The target is a toxin of the RelE/ParE family, from a type II toxin-antitoxin system. Its site combines the edge and face of a β-sheet with the adjoining helices, and the binder is a nanobody of 120 residues, numbered sequentially rather than by an antibody scheme. Every structure and every effect on binding described here is computed, not measured.

Target sequence: MIEIYFSQKAARQIKKLNKEAQKQIKKWKEEMQSLESPNQKGKALKGNLKGLWRYRINDYRLICLNDDKKLTILCLEVGHRKEIYKP

Starting nanobody: EVQLVESGGGLVQAGGSLRLSCAASGFTFSRVVMTWYRQAPGKEREWVAAITRSGTTYYADSVKGRFTISRDNSKNTVYLQMNSLKPEDTAVYYCNVMSKLGGWFASDYWGQGTQVTVSS

Predicted complex (target, then binder):
């Protein structure tokens, strides 16, 4: 089962969101925990963000570290797509 | 109450080394992922390194191969060994925690940080 951890920054960002957005992120977490690999969803990032992974939940993005071998996701940041997505 | 106290920063010439420490209390240290962040003047705080409960380590690309994170659960302490330091590493360094689903209810705790200044 995939273990998912949240940074204090990500937790604070989630806490500021409305209840519906929090519910959608919780649903994402439960869906991810049932997968065989964290890399079955989301997209690997490039350039200066190489090694990070992005998940999309409606207008929100989660920036994570994924370890497919250890079945672990470390969620570092959560934000609105306009604020967090800066190629 | 949660407390995080960073130490070990200082002024060092490029190419030099420093070892940072972070003493933690007020939570079960062995149950969390520990992290380091840094913040340069006028910039947002950025993630640097993480170490899991089992000791697995992860690094930002900009520090990989130069920095080493470690932990000592008996001392509730996380370390950051910084080698081959560059002026771009100049920042206030902070440690922090990552937790599972319960992290939605965790308080937002940061220490005062420790200043690292790398001169050219």

In the starting model, the nanobody's CDR3 runs along the target's first strand, with S99 pairing backbone to backbone with target F6 and M98 lying across the sheet. Further along the loop, L101 and W104 meet the helices, while K100 and D108 form salt bridges with target E3 and R12. CDR1, CDR2 and framework W47 cover more of the sheet. Each variant is compared with the reference, the best design up to that point. Edits always refer to the nanobody.

The outcome of R53E+S99I is a large predicted loss of binding. In the reference, R53 of CDR2 hydrogen-bonds to and packs against target Y5, and S99 pairs with the target strand. The variant has no reliable pose, so its contacts cannot be read. Glutamate may be repelled by nearby target E3, and isoleucine may crowd the paired backbones, but the two effects cannot be separated.

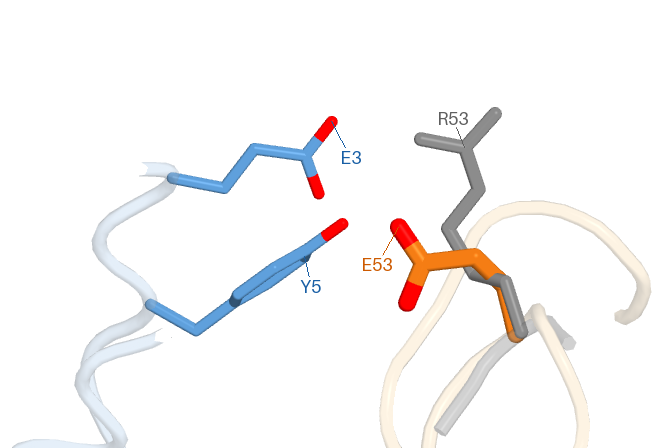
R53E, laid onto the earlier design's pose near target E3 and Y5, with the old side chain gray, the new one orange and target residues blue. The close-ups each come from a single predicted structure, whose polar contacts are dashed; the text counts only contacts that most of the models share.

Introduced into the starting nanobody, Y58R+S99F is a severe setback for predicted binding. Y58, in CDR2, lies against target L65, D67 and L74 and hydrogen-bonds to D67. Arginine could in principle pair with that aspartate, but again no dependable pose emerges. Losing the ring over two leucines may be costly, as may a second bulky substitute at position 99.

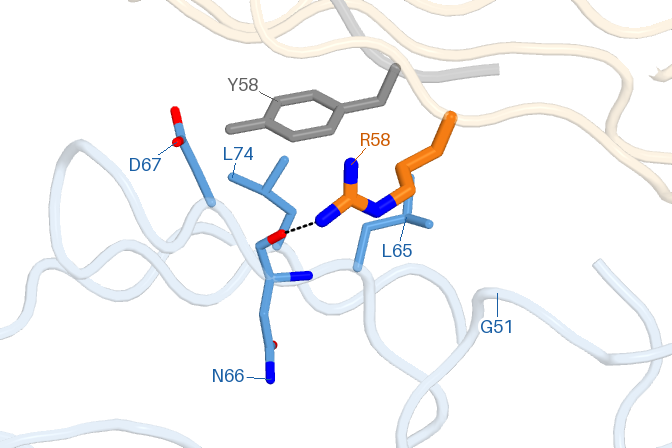
Y58R among target L65, N66, D67 and L74.

With Y58H+S107G+Y109F, predicted affinity improves over the reference. H58 stays against target L65 and D67, though without tyrosine's hydrogen bond or its contact with L74. In CDR3, position 107 only grazes target Q8 before and after, whereas F109 now packs against Q8 and hydrogen-bonds to it through the backbone. Nanobody V97 loses its packing on Q8, but L101 gains target A11 and F105 gains F6 and S7. A better-seated CDR3 is a plausible cause, although no single edit can be credited. All three are carried forward.

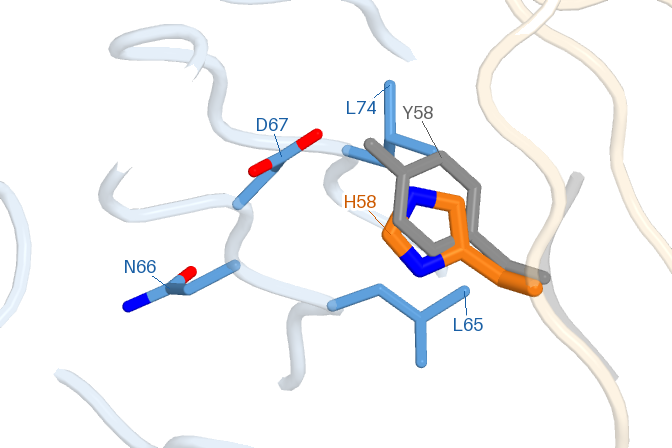
Y58H beside target L65, N66, D67 and L74.

The D108N+F109S variant is expected to be a worse binder than the reference. Neutral asparagine gives up the salt bridge with target R12 and scarcely reaches it. S109 keeps the backbone hydrogen bond to target Q8, which needs no particular side chain, but loses the ring's packing. Both edits thus loosen the end of CDR3 from the first helix, and either could account for the decline.

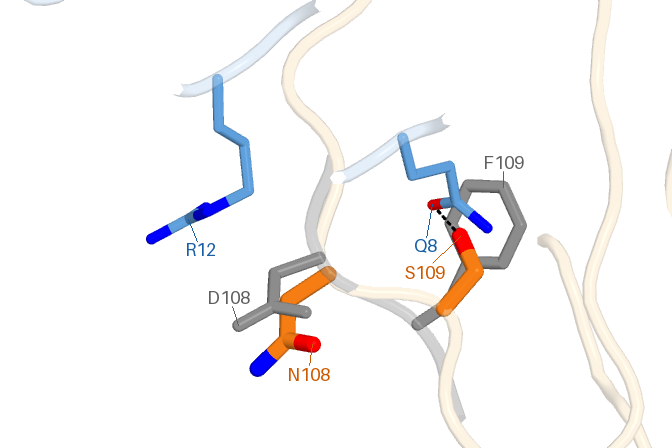
D108N+F109S facing target Q8 and R12.

L101W on its own gives a gain in predicted affinity. In the reference, this CDR3 leucine touches target F6 and A11. Tryptophan keeps F6 and extends to I14, I25, K26 and K29, between the helices. Its broad ring appears to fill a hollow lined by hydrophobic residues and the aliphatic stems of lysines. The neighbors adjust: nanobody W104 gains target A11 and K15, H58 reaches L74, and F105 withdraws from F6, S7 and A11. This variant becomes the reference.

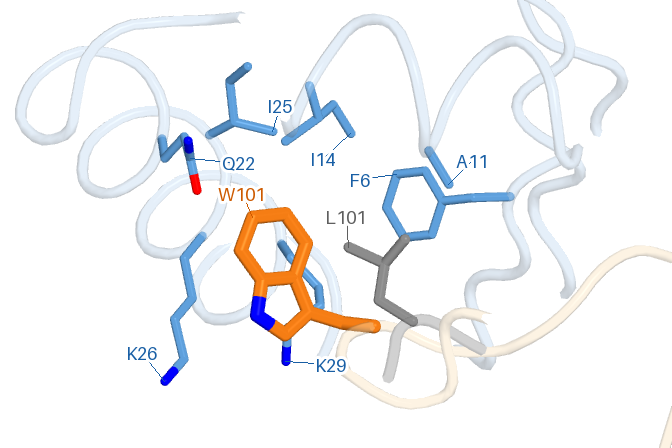
L101W among target F6, A11, I14, I25, K26 and K29.

The outcome of V33M is a loss of predicted binding. In the current reference, V33 of CDR1 rests on target Y5, and methionine keeps that contact while adding L74. The contacts do not explain the result, though a long, flexible side chain may fit less comfortably here than compact valine.

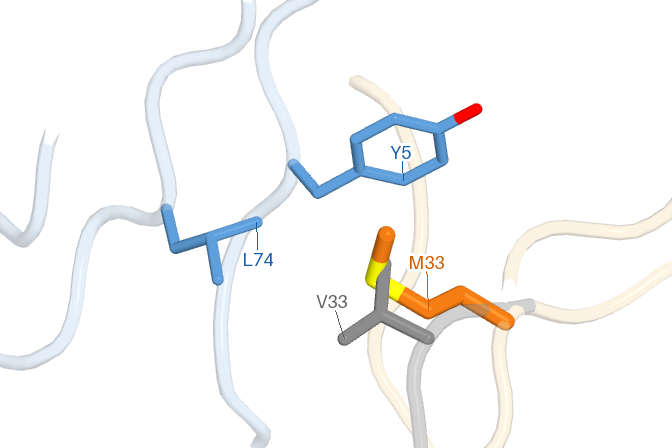
V33M next to target Y5 and L74.

Introduced together, T56Q+V97Y+S99T make a neutral change for modelled binding. In CDR2, Q56 retains threonine's packing on target K70 and adds hydrogen bonds to the K70 backbone and to T72. In CDR3, Y97 adds a hydrogen bond to target Q8, although F109 stops packing there, and T99 preserves the pairing with F6. The new polar contacts bring no net benefit, perhaps because they only replace bonds to water. The reference is unchanged.

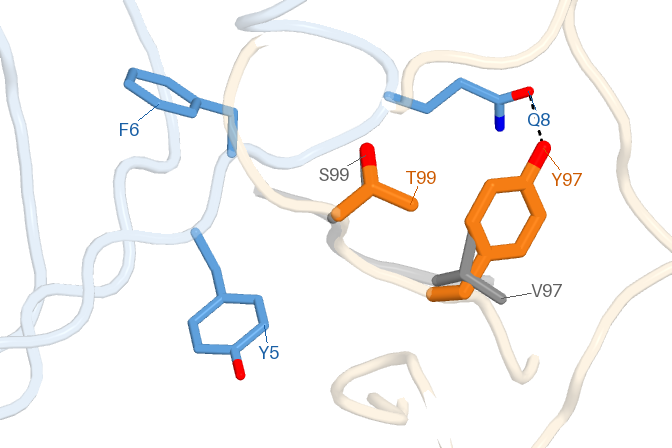
V97Y and S99T alongside target Y5, F6 and Q8.

With W101L+G107D+F109Y, predicted affinity falls far below that of the reference. Leucine at 101 holds no lasting contact with the target, where tryptophan spanned the hollow between the helices. D107 only brushes target Q8, as glycine did, and Y109 keeps both the packing and the backbone bond of phenylalanine. The emptied hollow is the likeliest cause, though the other edits may contribute.

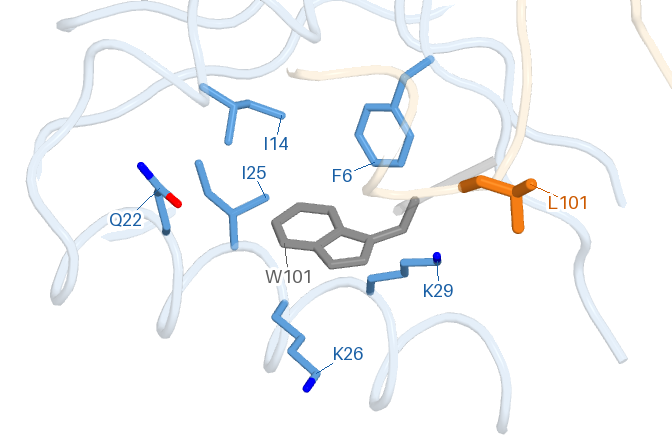
W101L with target F6, I14, I25, K26 and K29.

The R53K+M98Q variant is modelled as a much worse binder than the reference, and it yields no trustworthy pose. Lysine preserves the charge of R53, which hydrogen-bonds to target Y5. Glutamine, however, puts a polar amide where M98 lies on target Y5, F6, S7 and L74. Burying that amide on a largely nonpolar surface seems the greater liability, but this pair alone cannot establish it.

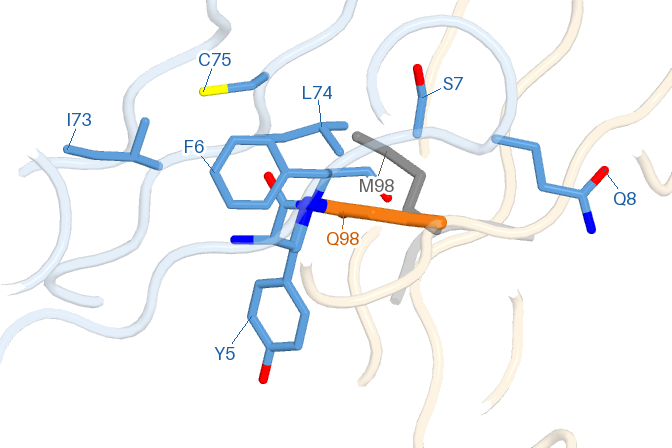
M98Q over target Y5, F6, S7, L74 and C75.

S99T+W101L brings a loss in predicted affinity. T99 again maintains the backbone pairing with target F6. L101 touches F6 but none of the helical residues reached by tryptophan, and nanobody W104 loses target K15; new packing of K100 on target E3 does not compensate. Since S99T has already appeared in a neutral variant, the evidence points to the smaller side chain at 101.

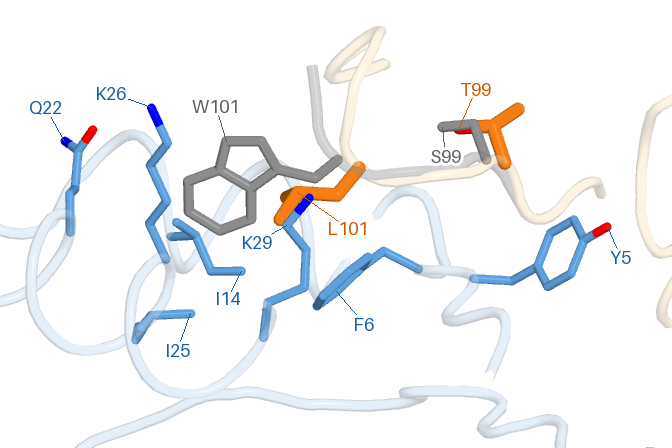
S99T+W101L near target Y5, F6, I14, I25, K26 and K29.

The outcome of A50Y+W104V is a steep drop in predicted binding. W104 rests on target F6, A11 and K15, whereas valine makes no stable contact, probably because it is too short. In CDR2, Y50 packs on target L74, which alanine hardly reached, but nanobody H58 loses L74 and W47 loses L76. The added ring may therefore displace existing packing, so both edits are suspect.

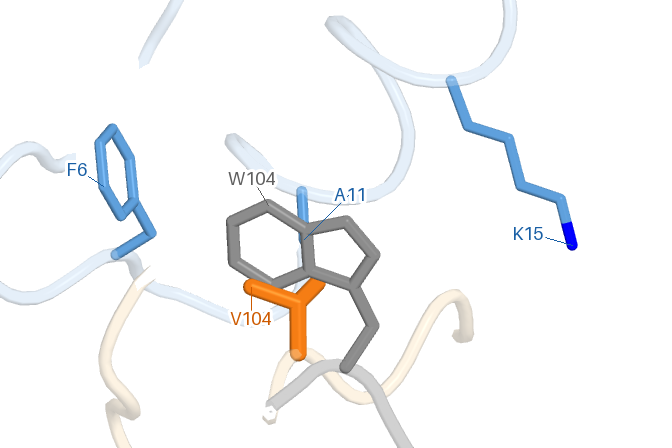
W104V opposite target F6, A11 and K15.

Introduced into the reference, A50S+W101Y is a major setback for predicted binding. Serine, like alanine, remains at the margin of target L74. Y101 keeps target F6, I14 and K29 but loses I25 and K26, suggesting that a single ring with a hydroxyl fills the hollow less well than an indole. The loss is large for so modest a change in contacts, and a cost from S50 cannot be excluded.

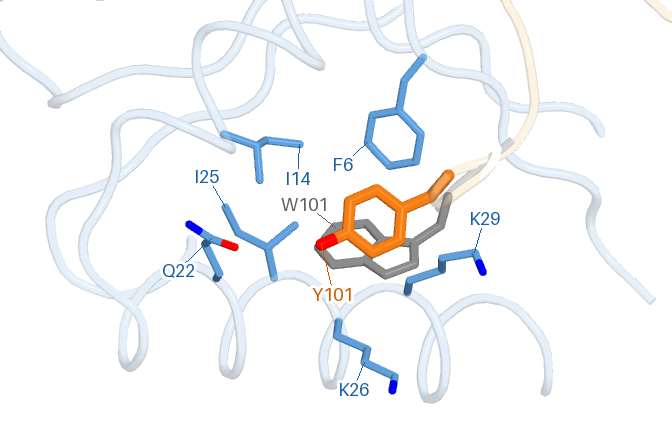
W101Y among target F6, I14, I25, K26 and K29.

With N96V+K100D+W101F, all in CDR3, predicted affinity is greatly diminished, and no pose can be assigned with confidence. Valine cannot supply the side-chain hydrogen bond that asparagine offers target Q8. Aspartate replaces a lysine that packs on target Y5 and brings negative charge near E3, while phenylalanine shrinks the ring at 101. Any of these could be responsible.

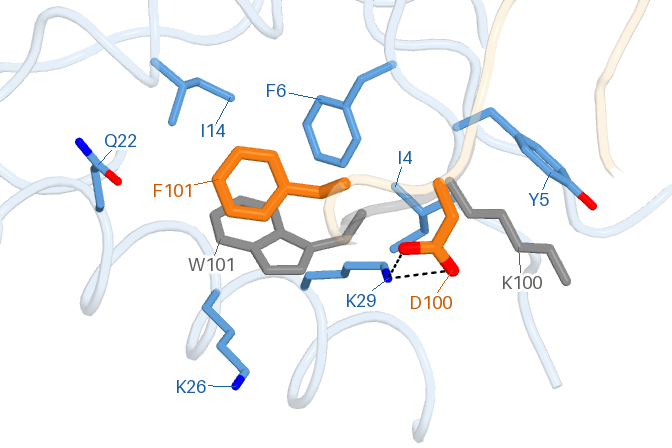
K100D and W101F near target I4, Y5, F6, I14, K26 and K29.

The W101L+W104P variant is expected to bind far more weakly than the reference. L101 touches target F6, A11 and I14 but falls short of I25, K26 and K29. P104 keeps none of tryptophan's hold on the target and may also distort the loop, and nanobody H58 loses target L74. With both indoles gone, CDR3 has much less surface to offer the helices.

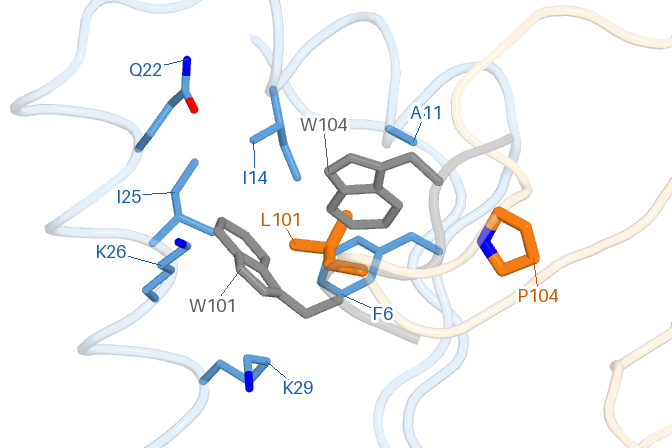
W101L+W104P facing target F6, A11, I14, I25, K26 and K29.

H58F+G107D gives a gain in predicted affinity. In the reference, H58 contacts target D67 and L74; phenylalanine keeps both and adds L65 and N66. A nonpolar ring plausibly suits this leucine-rich patch, even without a hydrogen bond to D67. D107 remains peripheral to target Q8, so the contacts favor F58 as the explanation, although it is not tested alone. Both edits are carried forward, which also suggests that G107D did not drive the earlier loss with W101L+G107D+F109Y.

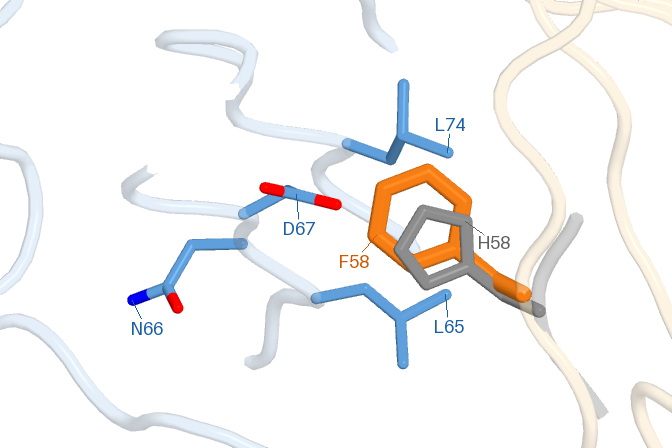
H58F beside target L65, N66, D67 and L74.

The outcome of R53K alone is no real change in predicted binding. In this reference, R53 simply packs on target Y5, and lysine does the same, so either long, basic side chain appears adequate. This tolerance points to M98Q as the damaging edit in R53K+M98Q. The reference keeps arginine.

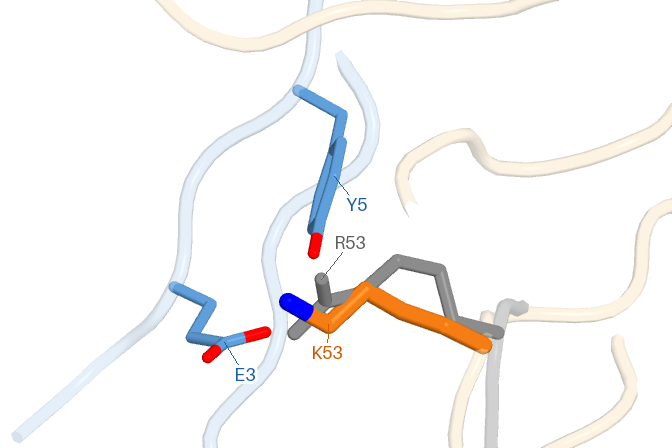
R53K near target E3 and Y5.

Introduced into the reference, M98S+F109T is a large setback for computed binding. M98 spans target Y5, F6 and S7 on one strand and L74, C75 and L76 on its neighbor, a surface that serine only skims. T109 retains the backbone bond to target Q8 but not the packing. In CDR2, F58 loses target L74 while T56 gains D67. A gap at the center of the interface probably matters most, although the edit at 109 may add to it.

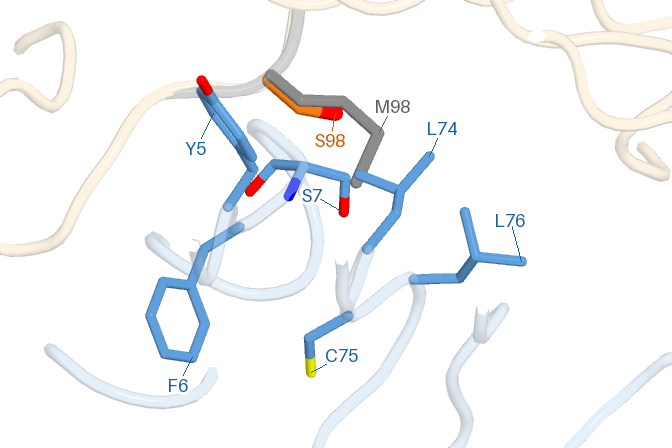
M98S over target Y5, F6, S7, L74, C75 and L76.

With K100P+W104P, predicted affinity drops sharply from the reference. P100 still touches target Y5 but forfeits the salt bridge with E3. P104 makes no persistent contact where tryptophan covered target F6, A11, I14 and K15, and nanobody F105 loses its backbone hydrogen bond to K15. Two prolines may also restrict the shape of CDR3, so lost contacts and altered conformation cannot be told apart.

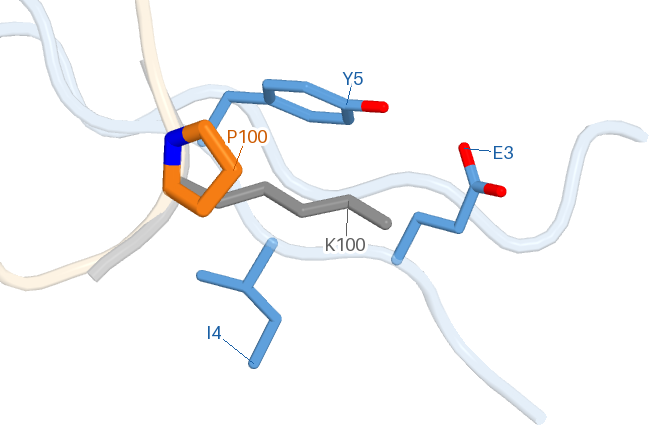
K100P beside target E3, I4 and Y5.

The best design overall is the reference established by H58F+G107D. It differs from the starting nanobody by Y58F+L101W+S107D+Y109F, has a confidently modelled interface and is predicted to bind far better.

Final nanobody: EVQLVESGGGLVQAGGSLRLSCAASGFTFSRVVMTWYRQAPGKEREWVAAITRSGTTFYADSVKGRFTISRDNSKNTVYLQMNSLKPEDTAVYYCNVMSKWGGWFADDFWGQGTQVTVSS

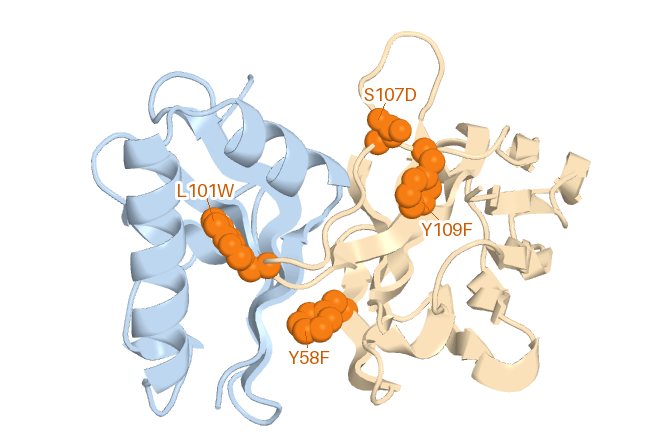
The final complex, with the target pale blue, the nanobody pale orange and the side chains that differ from the start as orange spheres.

Against this target, the predictions favor a CDR3 that pairs with the first strand and places large hydrophobic side chains on either side of it. Methionine at nanobody position 98 covers the sheet, while tryptophans at 101 and 104 engage target F6 and the helices. The case for W101 is the most direct, since it improves predicted binding as a single edit. Position 99 bonds through its backbone and accommodates serine or threonine.

Around this core, the models favor phenylalanine at 58 over target L65 and L74, an aromatic ring at 109 against Q8, compact valine at 33, and arginine or lysine at 53 against Y5. They also support keeping K100 and D108 opposite target E3 and R12, although these are only ever changed alongside other residues. Position 107 makes little contact and tolerates glycine or aspartate.

The changes to avoid, by the same predictions, are polar replacements at 98 and smaller side chains at 101 or 104. With less certainty, since they occur only in combinations, the same applies to bulk at 99, replacement of A50, acids near target E3 and prolines in CDR3. Additional contacts do not by themselves raise predicted affinity: the clearest gains accompany nonpolar rings that fit the target's hydrophobic surfaces.